# Stepwise Mutation of a Nanobody Against a Gamma-Glutamylcyclotransferase Family Protein

The target is a gamma-glutamylcyclotransferase family protein from Spirosomataceae.

Target sequence: MEKLYNLFTYGTLMQGFDNPYARKLRLSANYIGKGYFNGKLFRVEWYPGALYEPDAPTRVHGEIYQLNSLEILNELDEYEDVLEDEAASLYVRKVVPVRCSQELVRDSQEVIIPCWAYLYNQPVTDLPLIENGYFKTTP

Starting nanobody, numbered sequentially along the chain: EVQLVESGGGLVQPGGSLRLSCAASGGDSSLSESGWFRQAPGKEREFVAAIDVGVDYIAYADSVKGRFTISADNSKNTAYLQMNSLKPEDTAVYYCAKSYGPRKFDWGQGTLVTVSS

A model of the two together, with the target as the first chain:
């Protein structure tokens, strides 16, 4: 059985956020670096929602963590309101190809890292698009 | 378990101002990540404003942008909502919230704001 320990976060679980789940992630995982996947990032209210769209001209930027244990995914699923009924879930956890920029890549090629990501699972038609793909903005 | 207590609501004329406060105590009482929501009669609760001082993030609902200002004072475990240029449409019960996830909140009891001539 092949297990995936990489998690990509693009919202309120990123470094610097002060909620219990973000703090627990930082204590339970190794920060690997920054990355992105092709897709669209929306502002839902105070939190973001992303769609994975490999052909999109926009990107969703975030952080890559290597988890010490997969058990934290149960807690993160609860945080992200992942339900047994997928249609009712606020987010769904899926594997996406994350492109990671590495300073030491000799041929300047990006590394593609498969990561778990929490993708938004409700309608986005009336939500503002965050065109630059970064959830956090300066004041 | 954290306790959140709102204050500062009341009756005000259109164009007036009010400042709401939310004091946190017990449990994890930090309001460095907090928000304000409101519920008008016959309507669903809606987002008003959110702040996360750790990453210098502030968000407002479009309907209040430019009129409302959210802030927090972590030394007092208190969050504020300054409401200027109030309109009758702003009439609602205002709730302070501490978020543990997009659908997981600790809520205050609410404070009523009535904007009426």
């Amino acid at each position: 059985m092949e297990k995936l320990y990489n998690l990509f976060t693009y919202g309120t679980l990123m470094q610097g956020f002060d909620n219990p789940y973000a703090r627990k992630l930082r204590l339970s995982a190794n920060y690997i670096g920054k990355g992105y996947f092709n897709g669209k990032l929306f502002r839902v209210e105070w939190y973001p929602g992303a769609l994975y769209e490999p052909d999109a001209p926009t990107r969703v930027h975030g952080e890559i963590y290597q988890l010490n244990s997969l058990e934290i995914l149960n807690e993160l699923d609860e945080y992200e309101d992942v339900l047994e009924d997928e249609a009712a879930s606020l987010y769904v956890r899926k594997v996406v190809p994350v492109r990671c920029s590495q300073e030491l890549v000799r041929d300047s090629q990006e590394v593609i890292i498969p990561c778990w990501a929490y993708l938004y699972n409700q309608p986005v038609t009336d939500l503002p698009l965050i065109e630059n793909g970064y959830f956090k903005t300066t004041p | 378990e954290v306790q959140l207590v709102e204050s500062g609501g009341g009756l005000v004329q259109p164009g007036g101002s009010l400042r709401l406060s939310c004091a946190a105590s017990g449990g994890d009482s930090s309001l460095s990540e907090s928000g304000w929501f409101r519920q008008a009669p016959g309507k669903e609760r809606e987002f008003v404003a959110a702040i996360d001082v750790g990453v210098d993030y502030i968000a407002y609902a479009d309907s209040v942008k430019g009129r409302f200002t959210i802030s927090a004072d972590n030394s007092k475990n208190t969050a504020y909502l300054q409401m200027n240029s109030l309109k009758p449409e702003d009439t609602a019960v205002y709730y302070c919230a501490k978020s543990y996830g997009p659908r997981k909140f600790d809520w205050g009891q609410g404070t009523l704001v009535t904007v009426s001539s």

Everything reported here is computed: structures and outcomes alike are predictions from a model's judgement of the interface, and none has been measured.

## Step 1: Ser32 to Asn

Ser32, in the first binding loop (CDR1), becomes Asn. The mutation leaves predicted binding essentially unchanged, and the starting nanobody remains the working design. Both residues are small to medium, polar and uncharged, so the swap is chemically mild. The model places neither version on the target with confidence, so no contact can be credited or blamed.

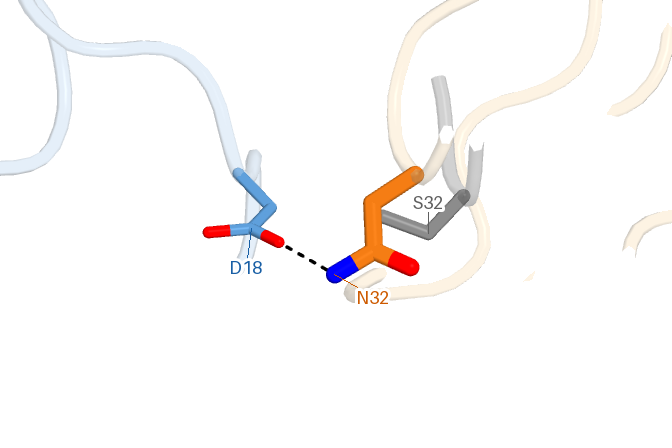
Close-up of Ser32 to Asn in the binder, with the old side chain gray, the new one orange and target Asp18 blue. The close-ups each come from a single predicted structure, whose polar contacts are dashed; a bond that most other predictions lack is treated as absent in the text.

## Step 2: Tyr57 to Trp, Gly101 to Asn and Arg103 to His

Three mutations arrive together: Tyr57 to Trp in the second loop (CDR2), and Gly101 to Asn and Arg103 to His in the third (CDR3). The triple mutant is a poorer predicted binder, and the working design stays as it is. Again neither version has a trustworthy placement, so the contacts do not explain the result. Nor can the loss be assigned to any one of the three.

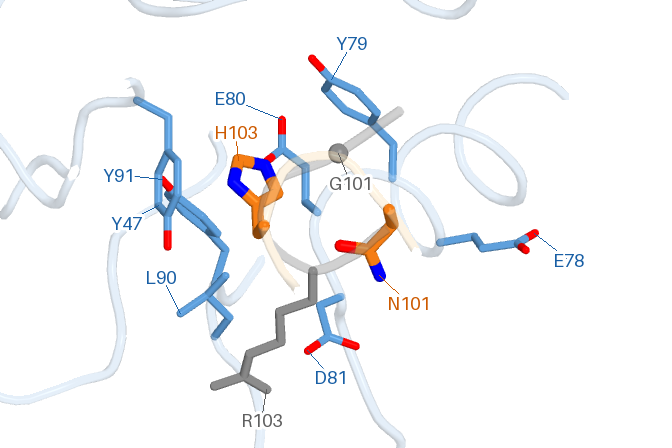
Close-up of Arg103 to His and Gly101 to Asn in the binder, near target residues including Tyr47, Glu78, Tyr79, Asp81 and Leu90.

## Step 3: Asp52 to Gln

In CDR2, Asp52 becomes Gln. The modelled interface improves, and Gln52 is carried forward in a new working design. Asp52 had no reliable contact to describe, whereas Gln52 rests against target Phe17. A likely reason is that Gln is longer and uncharged, which suits the neighborhood of an aromatic ring better than a short acidic side chain does.

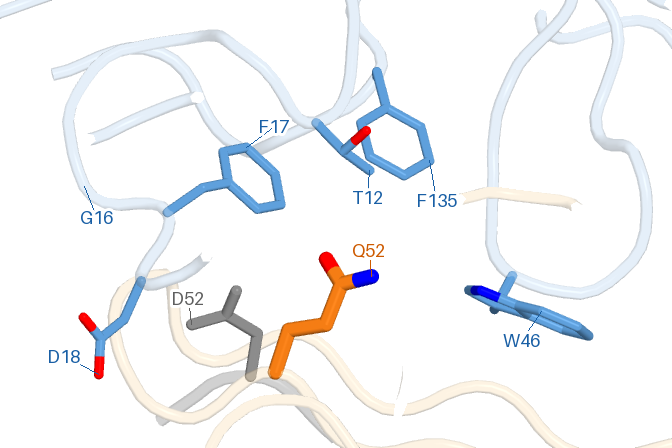
Close-up of Asp52 to Gln in the binder, with target residues including Phe17, Asp18 and Trp46.

## Step 4: Arg103 to Tyr

Arg103, in CDR3, becomes Tyr. This single mutation is predicted to weaken binding severely, and the working design keeps Arg103. In that design, Arg103 forms a salt bridge with target Asp81 and lies against Asp81 and Leu90. With Tyr103 the model no longer offers a dependable placement. Tyr can supply an aromatic surface but no positive charge, and the missing partner for Asp81 probably accounts for much of the loss.

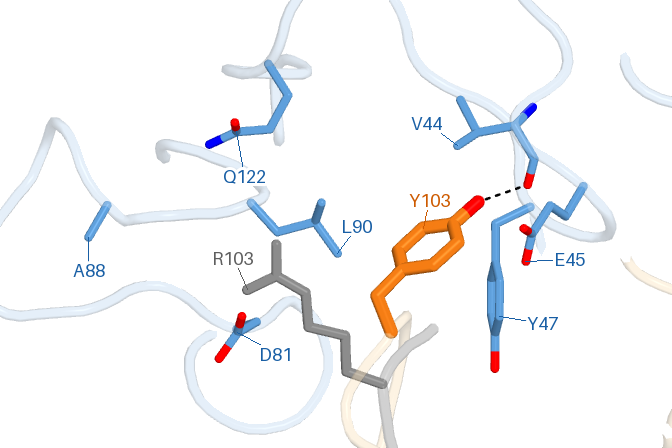
Close-up of Arg103 to Tyr in the binder, with target residues including Asp81, Ala88 and Leu90.

## Step 5: Tyr100 to Phe

Tyr100 in CDR3 becomes Phe, a change that removes only a hydroxyl group. The mutant is predicted to bind worse, so Tyr100 is retained. Both side chains sit against target Pro20, and the listed contacts are the same before and after. They therefore do not explain the decline. The lost hydroxyl may matter, but no hydrogen bond to the target is seen for it.

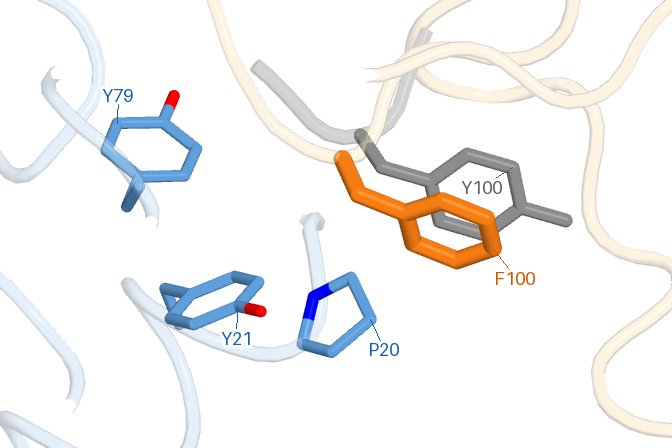
Close-up of Tyr100 to Phe in the binder, with target Pro20, Tyr21 and Tyr79.

## Step 6: Lys104 to Arg

Lys104, also in CDR3, becomes Arg. Predicted binding holds level, and the working design keeps Lys104. Lys104 pairs with target Glu78 in a salt bridge and hydrogen-bonds to Tyr21. Arg104 preserves the salt bridge and lies against Glu78, but the bond to Tyr21 disappears. The shared positive charge is the probable reason that the two perform alike.

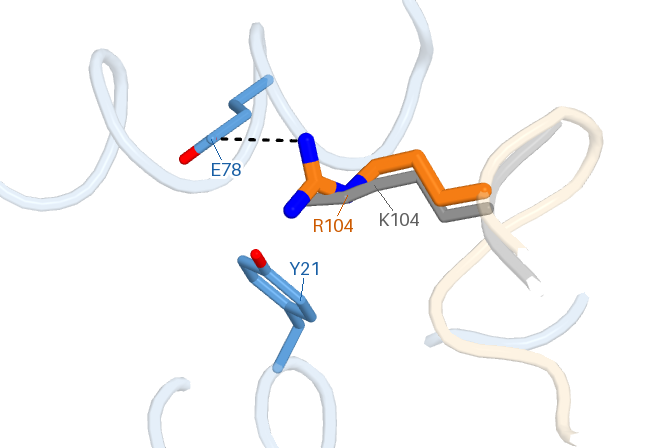
Close-up of Lys104 to Arg in the binder, with target Tyr21 and Glu78.

## Step 7: Glu33 to Tyr, Gln52 to Asn and Phe105 to Tyr

This step changes all three binding loops: Glu33 to Tyr in CDR1, Gln52 to Asn in CDR2 and Phe105 to Tyr in CDR3. Together they make a poorer predicted binder, and none is kept. In the working design, Glu33 hydrogen-bonds to Asn19 and to the backbone of Asp18, Gln52 touches Phe17, and Phe105 lies against Trp46. The mutant has no reliable placement in which to look for replacements. Asn52 is shorter than Gln, which may reduce its reach toward Phe17, but the three effects cannot be separated.

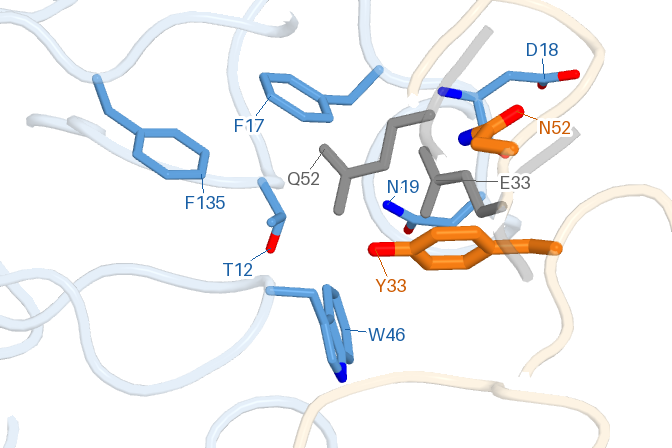
Close-up of Glu33 to Tyr and Gln52 to Asn in the binder, with target residues including Phe17, Asp18, Asn19 and Trp46.

## Step 8: Ser30 to Gly, Gln52 to Glu and Arg103 to Asn

Ser30 in CDR1 becomes Gly, Gln52 in CDR2 becomes Glu, and Arg103 in CDR3 becomes Asn. The modelled interface deteriorates sharply, and the working design is unchanged. Ser30 had only a marginal contact with target Asp18, while Gln52 lay against Phe17 and Arg103 paired with Asp81. No firm placement survives the triple mutation. Asn103 lacks the charge to pair with Asp81, a plausible contributor given the severe loss when Arg103 alone was replaced by Tyr, though the shares of the three remain unknown.

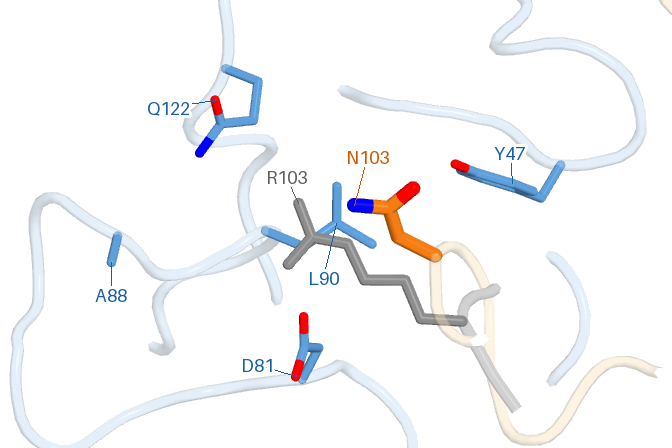
Close-up of Arg103 to Asn in the binder, with target residues including Tyr47, Asp81 and Leu90.

## Step 9: Asp56 to Gly

Asp56, in CDR2, becomes Gly, losing both its side chain and its charge. The predictions show no meaningful difference, and Asp56 stays. Neither residue makes a lasting contact with the target, which fits the flat result. Elsewhere, binder Ser99 settles against target Trp46, without a visible gain in predicted binding.

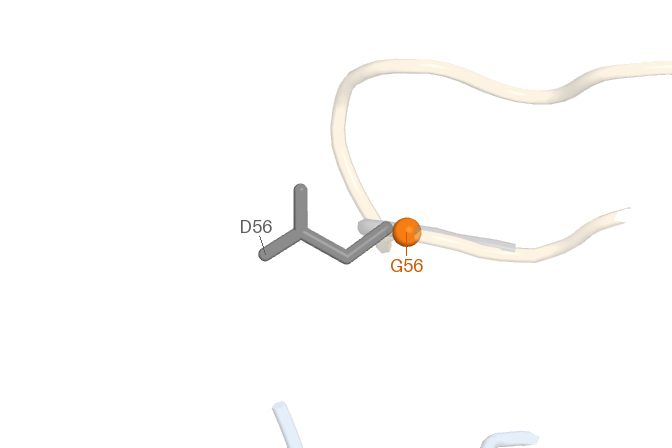
Close-up of Asp56 to Gly in the binder, where no target residue is close enough to be drawn.

## Step 10: Glu33 to Asn, Gly101 to Tyr and Arg103 to Met

Glu33 in CDR1 becomes Asn, while in CDR3 Gly101 becomes Tyr and Arg103 becomes Met. The combination is predicted to bind far worse, and all three mutations are dropped. At stake are the hydrogen bonds of Glu33 to Asn19 and the Asp18 backbone, a faint contact between Gly101 and Tyr79, and the Arg103 salt bridge to Asp81. The mutant cannot be placed dependably. Met103 is neutral, so it cannot replace that salt bridge, but the step does not isolate its effect.

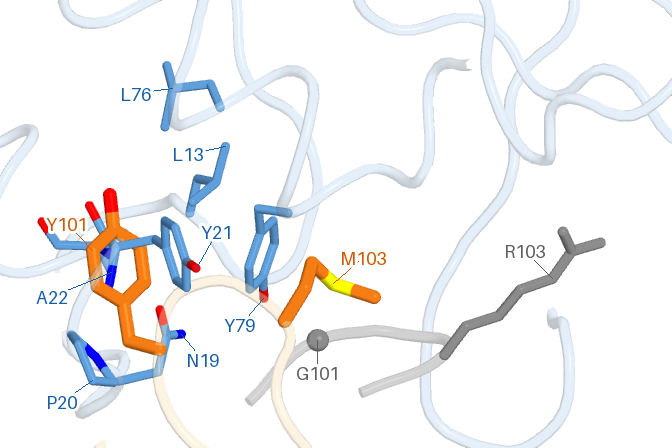
Close-up of Arg103 to Met and Gly101 to Tyr, with the variant laid onto the earlier design's pose near target residues including Asn19, Tyr21 and Tyr79.

## Step 11: Gly54 to Asn

Gly54, in CDR2, becomes Asn. The mutant matches the working design in predicted binding, and Gly54 is retained. Gly54 only grazes target Gly16; Asn54 grazes Gly16 and Asp18. The added side chain gains so little contact that a neutral result is unsurprising.

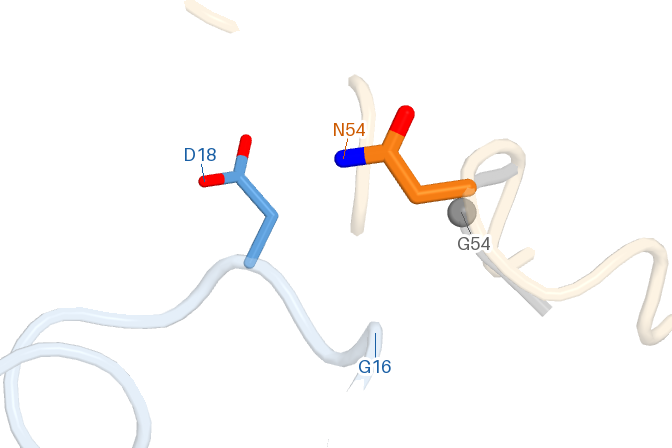
Close-up of Gly54 to Asn in the binder, with target Gly16 and Asp18.

## Step 12: Gly54 to Ser, Tyr57 to Phe and Gly101 to Met

Two CDR2 mutations, Gly54 to Ser and Tyr57 to Phe, are joined by Gly101 to Met in CDR3. The trio is predicted to weaken binding, and the working design stands. There, Tyr57 hydrogen-bonds to target Arg43 and lies against Phe135, whereas Gly54 and Gly101 make only faint contacts. The mutant has no trusted placement. Phe57 keeps the aromatic ring but lacks the hydroxyl needed for a side-chain hydrogen bond, which may contribute; the combined test cannot confirm it.

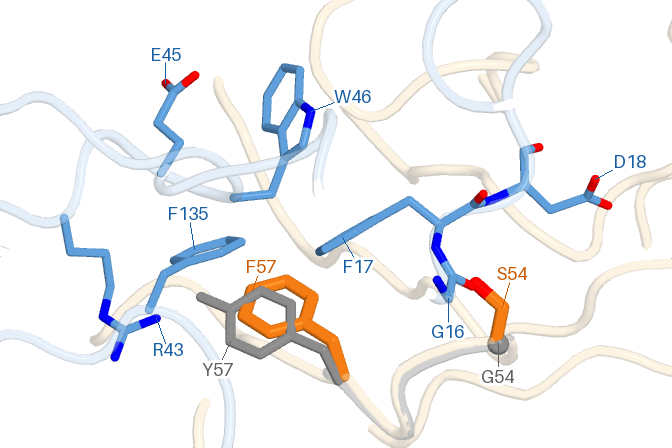
Close-up of Tyr57 to Phe and Gly54 to Ser, with the variant laid onto the earlier design's pose near target residues including Gly16, Arg43 and Phe135.

## Step 13: Ser30 to Thr

Ser30, in CDR1, becomes Thr, which adds a methyl group and keeps the hydroxyl. Predicted binding does not move appreciably, and Ser30 remains. The marginal contact with Asp18 is lost, while binder Ser99 gains contact with Trp46. The similar polarity of Ser and Thr, at a position that barely engages the target, fits this outcome.

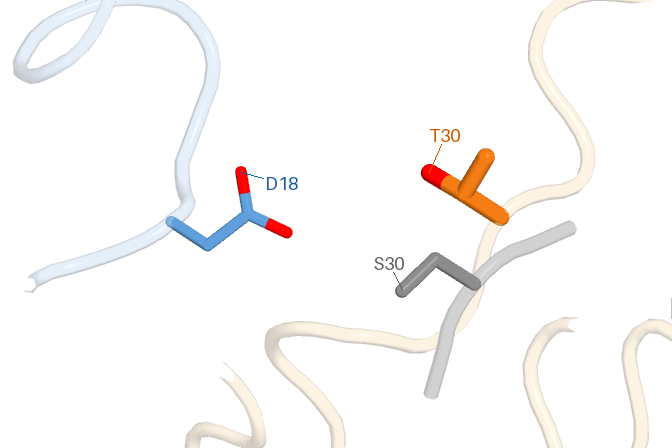
Close-up of Ser30 to Thr in the binder, with target Asp18.

## Step 14: Glu33 to Phe, Ser99 to Ile and Phe105 to Tyr

Glu33 in CDR1 becomes Phe, and in CDR3 Ser99 becomes Ile and Phe105 becomes Tyr. The modelled interface improves greatly, and all three mutations enter the new working design.

The binder also shifts on the target. Glu33 gives up its hydrogen bonds to Asn19 and the Asp18 backbone, while Phe33 lies against Asn19 and Trp46. Ile99 makes fuller contact with Trp46 than Ser99 did, and Tyr105 hydrogen-bonds to the same Trp. Gln52 leaves Phe17 and instead hydrogen-bonds to the backbone of Asp18, which Val55 now also touches. Two polar links are lost: the Asp28 salt bridge with Arg23 and the Ser32 hydrogen bond to Asp18. Greater nonpolar contact around Trp46 probably outweighs them, but the mutations were not tested singly.

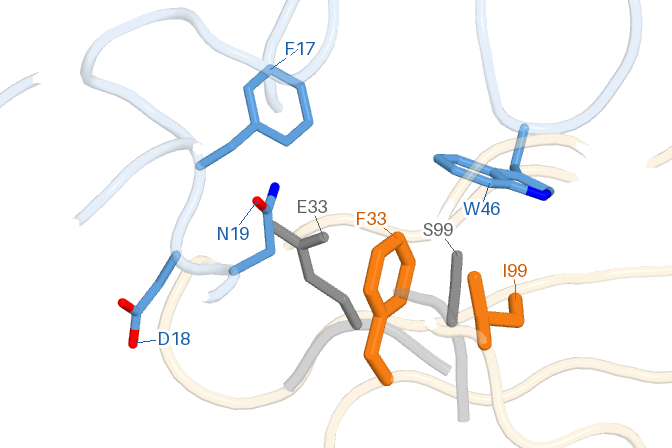
Close-up of Glu33 to Phe and Ser99 to Ile in the binder, with target Phe17, Asp18, Asn19 and Trp46.

## Step 15: Gly101 to Ser

Gly101, in CDR3, becomes Ser. The mutant is a better predicted binder, and Ser101 joins the working design. Gly101 had only faint contacts with Trp46 and Tyr79; Ser101 lies firmly against Tyr79. Other contacts fade: Phe33 with Asn19, and Lys104 with Tyr79 and the Glu78 backbone. The gain probably reflects the small side chain that Ser adds where Gly has none.

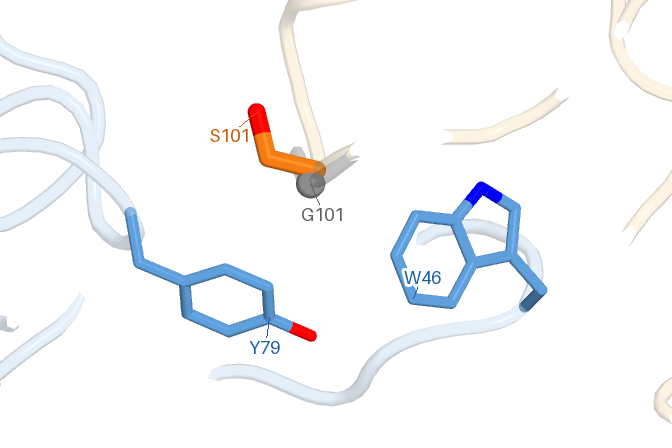
Close-up of Gly101 to Ser in the binder, with target Trp46 and Tyr79.

## The resulting design

The best design overall is the one reached at step 15. It carries Phe33, Gln52, Ile99, Ser101 and Tyr105, and is predicted to bind far better than the starting nanobody, now with a confidently modelled interface.

Final nanobody sequence: EVQLVESGGGLVQPGGSLRLSCAASGGDSSLSFSGWFRQAPGKEREFVAAIQVGVDYIAYADSVKGRFTISADNSKNTAYLQMNSLKPEDTAVYYCAKIYSPRKYDWGQGTLVTVSS

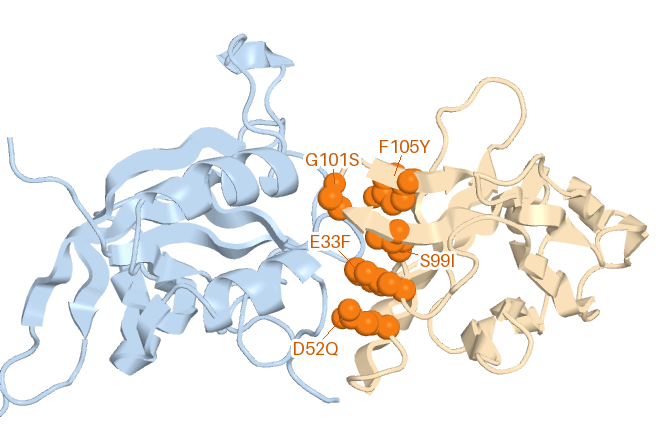
The whole final complex, with the target pale blue, the binder pale orange and the side chains that differ from the start shown as orange spheres.

## What this target wants from a binder

The predictions favor a nonpolar cluster around target Trp46. In the final model, Phe33, Phe47, Ala50, Ala59, Ile99 and Pro102 all touch it, and Tyr105 adds a hydrogen bond. The evidence for Phe33, Ile99 and Tyr105 is joint: Tyr105 also appeared in the weaker combination of step 7, so it is not a reliable gain by itself.

Beside this cluster, acidic Asp81 and Glu78 call for positive charge. Arg103 is the clearest requirement, since Tyr alone was severely unfavorable and His, Asn and Met appeared only in losing combinations. At position 104, Lys and Arg serve about equally well.

Near Phe17 and Asp18, position 52 favors a neutral, fairly long side chain: Gln beat Asp directly, while Asn and Glu failed only in company. Tyr57 is best kept, though its replacements were never tested alone. Tyr100 is also favored over Phe, for reasons the contacts leave open. Position 101 benefits from small Ser; larger Asn, Tyr and Met featured in weaker combinations, which is suggestive rather than conclusive.

Positions 30, 54 and 56 tolerated single changes with little predicted effect, so they offer less leverage. What the predictions most clearly advise against is removing the positive charge at position 103 or restoring the acidic Asp at position 52.